# A nanobody against the helical face of Stakelama FlgN

Target, FlgN protein from Stakelama (possibly one domain of it): MAAELLDLMQAMARITEQETELLYEHAPRAEIEEVVRDKIRLAAALDAQLARMERENPKWRAEIDPELRVELAEAAERMANSAKANGIALERKIAFAEDLILAIEQDTRRRRGSTSASYGAGGMMQRADLPSPIAINTQL

Starting nanobody: EVQLVESGGGQVETGGSLRLSCQASGSISSISETAWFRQRPGKEREFVATIWSGSGRTTYGSSVKGRFTISRDNAKSTVYLQMNSLKPEDTAVYYCYALAGAKVSWGQGTQVTVSS

Structure prediction before any mutation:
Amino acid sequence: MAAELLDLMQAMARITEQETELLYEHAPRAEIEEVVRDKIRLAAALDAQLARMERENPKWRAEIDPELRVELAEAAERMANSAKANGIALERKIAFAEDLILAIEQDTRRRRGSTSASYGAGGMMQRADLPSPIAINTQL
Amino acid sequence: EVQLVESGGGQVETGGSLRLSCQASGSISSISETAWFRQRPGKEREFVATIWSGSGRTTYGSSVKGRFTISRDNAKSTVYLQMNSLKPEDTAVYYCYALAGAKVSWGQGTQVTVSS
């Protein structure tokens, strides 16, 4: 049970690192979307595995083999670090899109000769369906 | 469910080469990642290389980058690990790994021994 959890946590870290690489390399949207779909499935599998372990043995955290406990702690740290790096890459991509929108709005205003813009730089939104690094990390 | 069978392990001298094969069967259309891991004597299992099914992109562990190449043959449902410039430190049991539909599958492992 705990070995399966370790496998899922390590897979989650690797797929998050892959997504981050794709974002920095400006990979085609279709490639990023495939990785994100698998990442969502992995997050659901992690949640399901934790729920199953809690249901079958509520004391599972206390009963983990000491070597496996170290590996789980390391995997949790890798997940947290990969999630932080992924968040930075996403913020950069969102900021680029916001700057482009503002430039288009400014060009539109110059051509019309009017002052009006309803869109501001502070409208960045996080996707609610993406796994939170903090939420995944605290499930240990 | 995915089943994995490794082959191609053996003994080789330092500086030599080997090619490992991992043939997948079962629900292979759901595989998103195929990878190689290894367990060196007295060490924890460590990442070697991965190939992503959708993009075909590859990633390598720092100790093998530039020496090992992962590739796939979709017609044979087989992933390869080409290991060049082998060192005694590469001596390990090599495991094939697949992530398919959020389920992890492991092969039985194949021994690679690099003698000085």
């Amino acid at each position: 049970m705990a070995a399966e959890l370790l496998d899922l946590m390590q897979a989650m870290a690797r797929i998050t690192e892959q997504e981050t690489e794709l974002l920095y390399e400006h990979a085609p949207r279709a490639e990023i979307e495939e990785v994100v779909r698998d990442k969502i499935r992995l997050a659901a599998a992690l949640d399901a595995q934790l729920a199953r372990m809690e249901r079958e043995n509520p004391k599972w955290r206390a009963e983990i083999d000491p070597e496996l406990r170290v590996e789980l702690a390391e995997a949790a740290e890798r997940m947290a670090n990969s999630a932080k790096a992924n968040g930075i890459a996403l913020e950069r991509k969102i900021a680029f899109a916001e700057d482009l929108i503002l430039a288009i709005e400014q060009d539109t205003r110059r051509r019309r000769g009017s002052t009006s813009a309803s869109y501001g730089a502070g409208g960045m939104m996080q996707r609610a369906d993406l796994p939170s690094p903090i939420a995944i990390n605290t499930q240990l | 469910e995915v089943q994995l069978v490794e082959s191609g392990g053996g003994q080789v001298e330092t500086g030599g080469s080997l090619r490992l094969s991992c043939q997948a069967s079962g629900s292979i259309s759901s595989i998103s990642e195929t990878a190689w891991f290894r367990q060196r004597p007295g060490k924890e299992r460590e990442f070697v290389a991965t190939i992503w099914s959708g993009s075909g992109r590859t990633t390598y562990g720092s100790s093998v980058k530039g020496r090992f190449t992962i590739s796939r043959d979709n017609a044979k449902s087989t992933v390869y690990l080409q290991m060049n410039s082998l060192k005694p430190e590469d001596t390990a049991v090599y495991y094939c790994y697949a992530l398919a539909g959020a389920k992890v599958s492991w092969g039985q492992g194949t021994q690679v021994t690099v003698s000085s």

The site lay almost entirely on the target's helices. It mixed acidic residues (D7, E25, E31, E34, D38) and basic ones (R14, R41) with polar Q18 and nonpolar A11, I15, L22 and L42. All structures and binding effects here were computed by evaluating modelled interfaces, and nothing was measured.

Residues are numbered sequentially along each chain, not by an antibody scheme. Every change was made in the nanobody, and each mutant was compared with the template, meaning the best design up to that point.

## Loop contacts with the target's charged residues

On this prediction, E33Q in CDR1 would make binding much weaker. In the template, E33 formed a salt bridge with target R14, whereas the mutant could not be placed on the target with confidence. Glutamine keeps roughly the size of glutamate and can still hydrogen bond, so the missing negative charge was the likely cause.

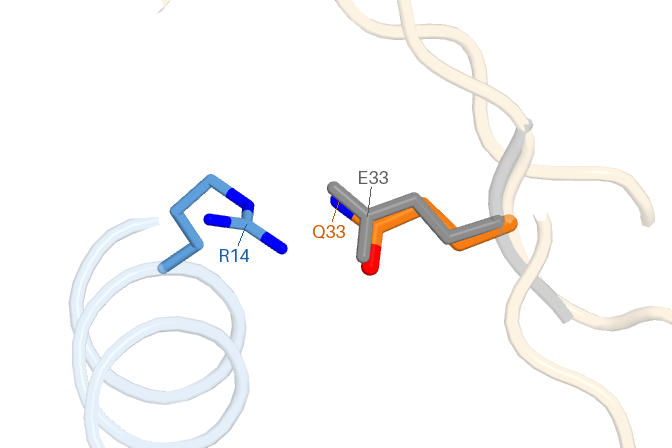
E33Q laid onto the template's pose beside target R14, with the old side chain gray, the new one orange and target residues blue. Each close-up shows one of several predicted models, with close polar atoms joined by dashes; only those that persist from model to model count as bonds in the text.

What G54R in CDR2 did, in the model, was reduce binding sharply. G54 had only grazed target E34, and with arginine there was no reliable pose. A positive side chain near an acid looks attractive, but glycine fits tight spaces and allows backbone angles that other residues resist. The loop may have depended on one of those properties.

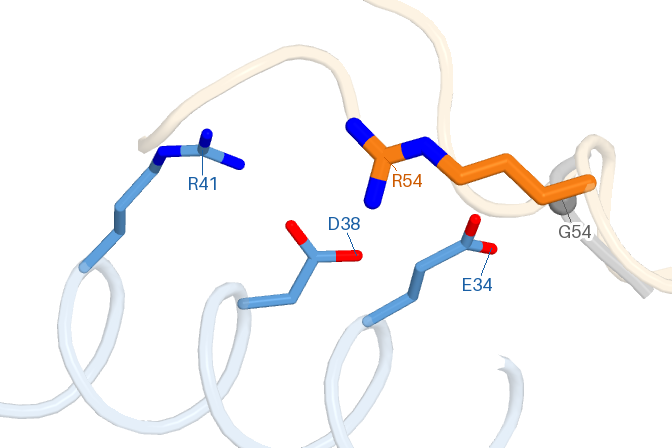
G54R with target E34, D38 and R41.

It seemed from the calculation that S32G, placed in the template's CDR1, was unfavorable to binding. S32 had made only marginal contact with target D38, yet the glycine mutant's position on the target was uncertain. Losing the hydroxyl may have removed a weak polar interaction, or glycine may have loosened the loop.

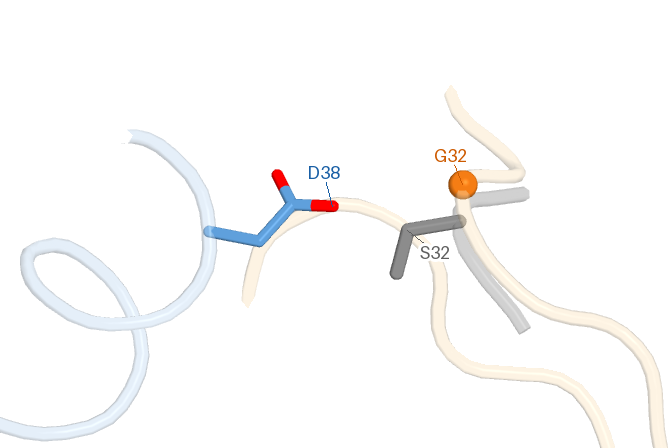
S32G with target D38.

V104K in CDR3 probably impaired binding, and by a large predicted margin. V104 had rested against target D7. Lysine could in principle pair with that aspartate, but no dependable complex emerged. A compact, branched side chain may have suited the spot better than a long, flexible one.

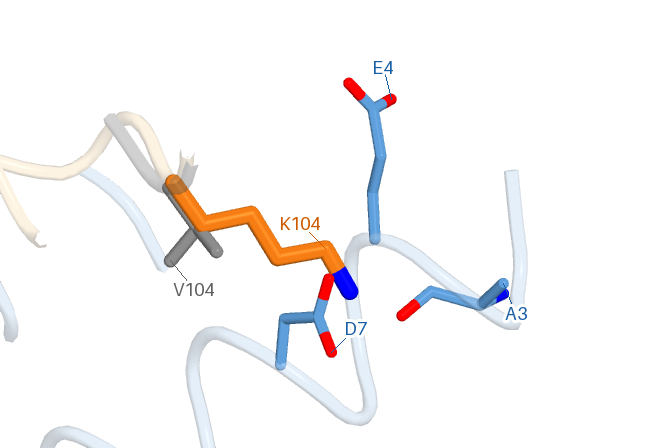
V104K laid onto the template's pose, with target A3, E4 and D7.

With S32Q applied, binding to the target was expected to be greatly reduced. The light touch of S32 on target D38 gave way to an unresolved pose. Since both glycine and glutamine fared worse than serine, this position appeared to prefer a side chain that was polar but short.

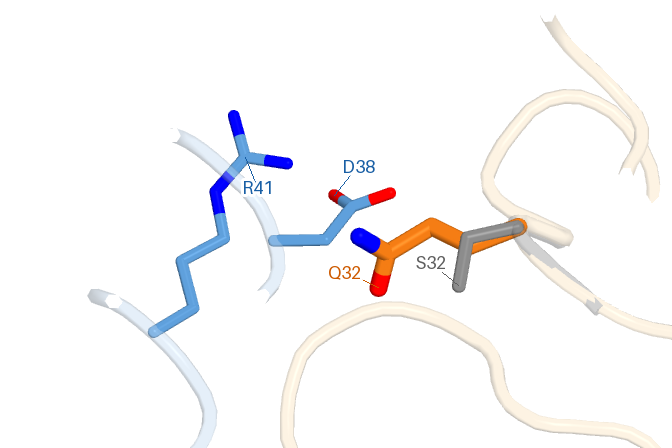
S32Q laid onto the template's pose, with target D38 and R41.

## The acidic rim and the surroundings of R14

For R57Y in CDR2, the predicted affinity showed a steep decline from the template. R57 had lain against target L22 while forming salt bridges with E25 and E31, an arrangement that suits arginine's hydrocarbon stem and charged tip. Tyrosine can cover a leucine but offers no charge to the glutamates, which may be why the model could not settle on a complex.

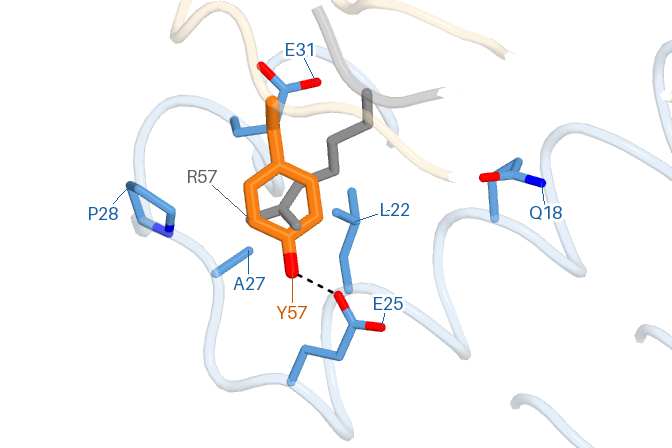
R57Y with target Q18, L22, E25, A27, P28 and E31.

On this prediction, L99A in CDR3 would weaken binding greatly. L99 had packed against target A11 and L42, a nonpolar patch among the charges. The alanine mutant had no trustworthy pose, plausibly because a methyl group was too short to cover that patch.

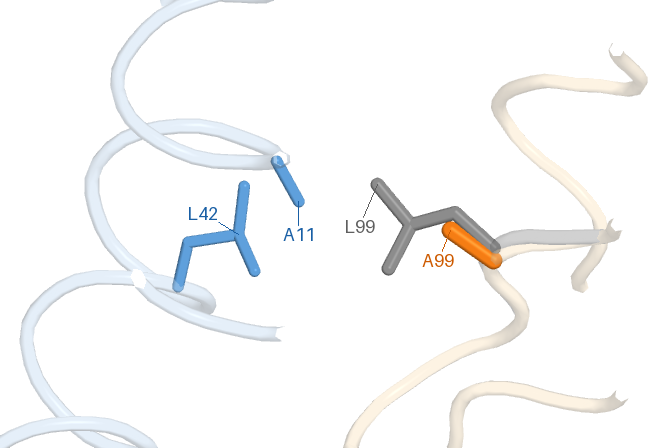
L99A laid onto the template's pose, with target A11 and L42.

What E33L did, basically, was cut computed binding severely. Leucine could not replace the salt bridge from E33 to target R14, and the nanobody's placement became uncertain. Polar and nonpolar neutral replacements had now fared alike, strengthening the inference that R14 needed an acidic partner.

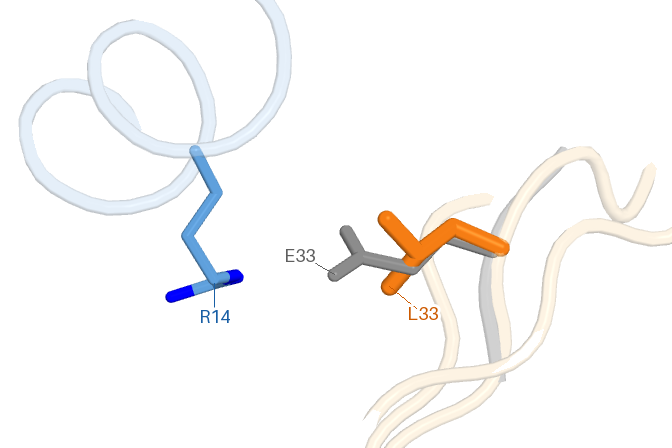
E33L laid onto the template's pose, with target R14.

In the model, Y97F at the base of CDR3 seemed highly unfavorable to binding. Y97 had both packed against target R14 and hydrogen bonded to it, while the mutant gave no convincing complex. Phenylalanine keeps the ring and lacks only the hydroxyl, which pointed to the hydrogen bond as an important part of the contact.

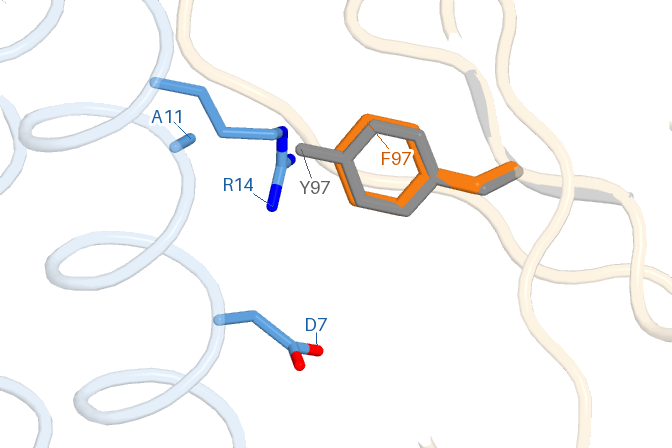
Y97F laid onto the template's pose, with target D7, A11 and R14.

R57I probably impaired binding heavily, going by the prediction. Isoleucine might suit target L22, but it could not reproduce the salt bridges of R57 with E25 and E31, and no firm pose was found. As with tyrosine, an uncharged side chain was apparently not enough at this acidic rim.

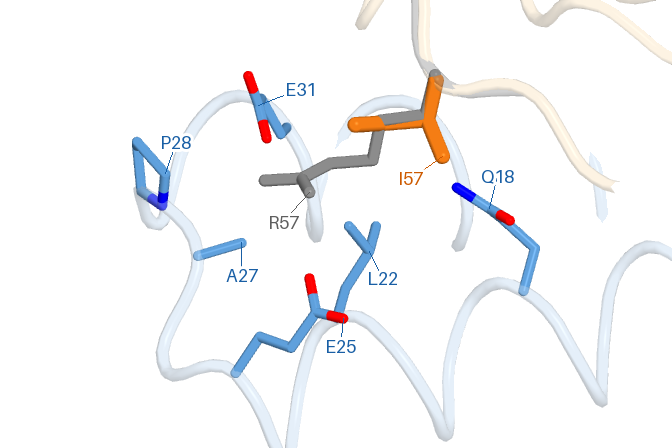
R57I laid onto the template's pose, with target Q18, L22, E25, A27, P28 and E31.

## CDR2 and the CDR3 edge near D7

With W52P applied in CDR2, modelled binding fell steeply. W52 had lain across target R14, I15 and Q18 and hydrogen bonded to Q18. The proline mutant could not be positioned reliably. Proline has little reach, donates no hydrogen bond and restricts the backbone, so either lost contact or a distorted loop could have been responsible.

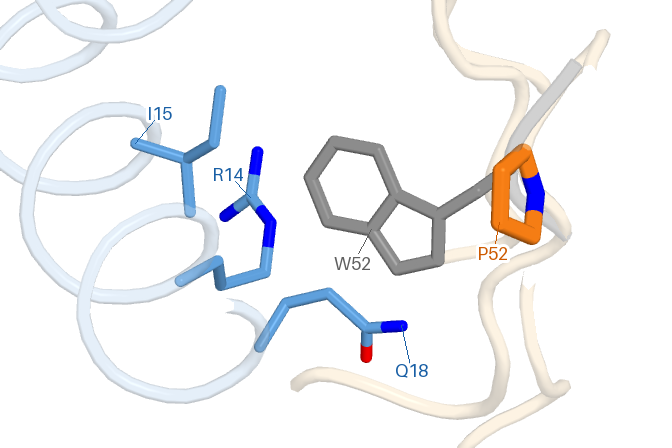
W52P laid onto the template's pose, with target R14, I15 and Q18.

The affinity computed for V104F marked a large decline from the template. Valine's contact with target D7 was replaced by an ill-defined interface. Phenylalanine kept the nonpolar character but, like lysine, was larger and lacked valine's branch next to the backbone. Size or shape was therefore the likelier constraint.

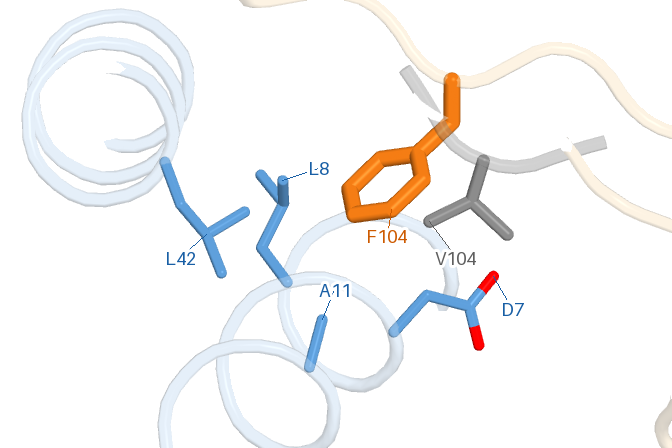
V104F with target D7, L8, A11 and L42.

On this prediction, G54D would leave binding far weaker. Where G54 had just brushed target E34, the aspartate mutant had no credible pose. Repulsion from E34 could have contributed, but positively charged arginine had also fared badly. A need for glycine's small size or backbone freedom fitted both results.

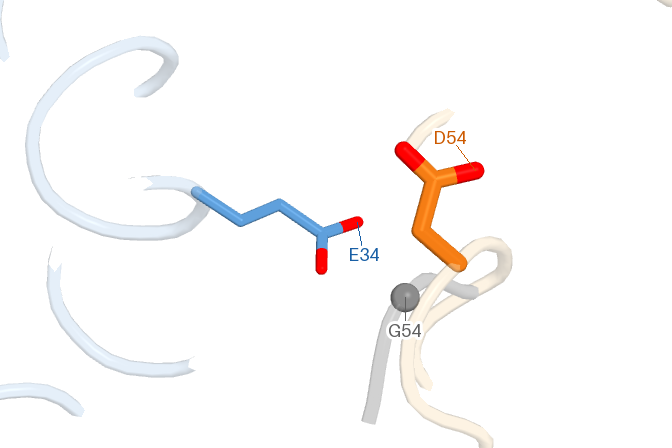
G54D with target E34.

What S55Y in CDR2 did, according to the model, was boost binding. S55 had packed against target E31, and Y55 did the same, while nanobody L99 lost its contact with target A11. The ring may have covered more of the glutamate's side chain, although the contacts alone did not explain the gain. S55Y was carried forward into the template.

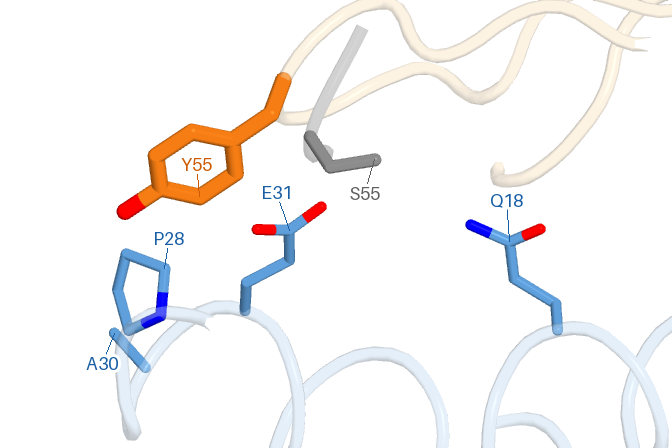
S55Y with target Q18, P28, A30 and E31.

It seemed that W52R, placed in the template carrying Y55, was strongly favorable to predicted binding. W52 had packed against target I15 and Q18 and hydrogen bonded to Q18, whereas R52 formed salt bridges with target E34 and D38. Elsewhere, nanobody S32 gained a hydrogen bond to D38 and nanobody E33 gained one to Q18, while nanobody A102 lost contact with target L42.

Arginine probably paid off by reaching acids that tryptophan had left unpaired, with E33 taking over as the partner of Q18. The earlier proline result thus had not meant that tryptophan was indispensable. More likely, the position needed a long side chain able to engage the target. W52R was kept.

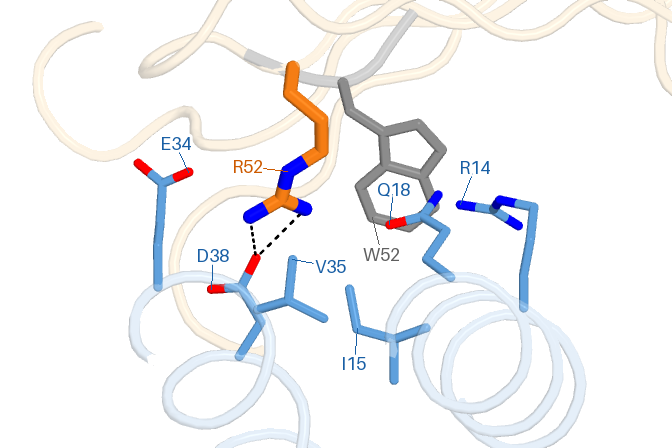
W52R with target R14, I15, Q18, E34, V35 and D38.

## The resulting complex

The best design overall carried S55Y and W52R. It was predicted to bind far better than the starting nanobody, and its interface was modelled with confidence. W52R had been tried only alongside Y55, so its effect without that change remained unknown.

Final nanobody: EVQLVESGGGQVETGGSLRLSCQASGSISSISETAWFRQRPGKEREFVATIRSGYGRTTYGSSVKGRFTISRDNAKSTVYLQMNSLKPEDTAVYYCYALAGAKVSWGQGTQVTVSS

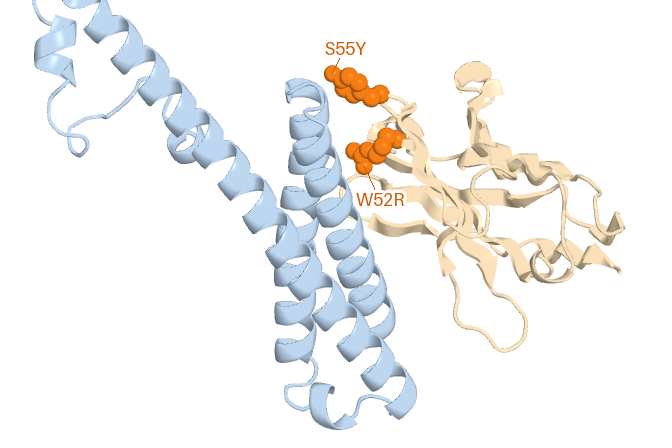
The whole final complex, with the target pale blue, the nanobody pale orange and the side chains that differ from the start as orange spheres.

## What this target wants from a binder

The predictions favored charges matched to each part of the site. Target R14 was best served by acidic E33 and the hydroxyl-bearing ring of Y97. The target's acids favored arginines, with R52 reaching E34 and D38, and R57 reaching E25 and E31 while lying against L22. Short, polar S32 added a hydrogen bond to D38.

Around these, the predictions favored close-fitting packing: aromatic Y55 on target A30 and E31, leucine at 99 against D38 and L42, and compact V104 on D7. Nanobody A102 on target R41 and the framework hydrogen bond from W106 to D7 were also present, but were never varied. Framework E44 still sat near the like charge of target E74, at an untested cost.

The changes to avoid, on these predictions, were neutralizing 33 or 57, removing the hydroxyl at 97, shortening 99, enlarging 104, putting proline at 52, and replacing S32 with glycine or glutamine. Neither charge was tolerated in place of G54. A nearby opposite charge was not sufficient reason for a change, as G54R and V104K showed: the position apparently also had to offer room and a suitable direction for the side chain.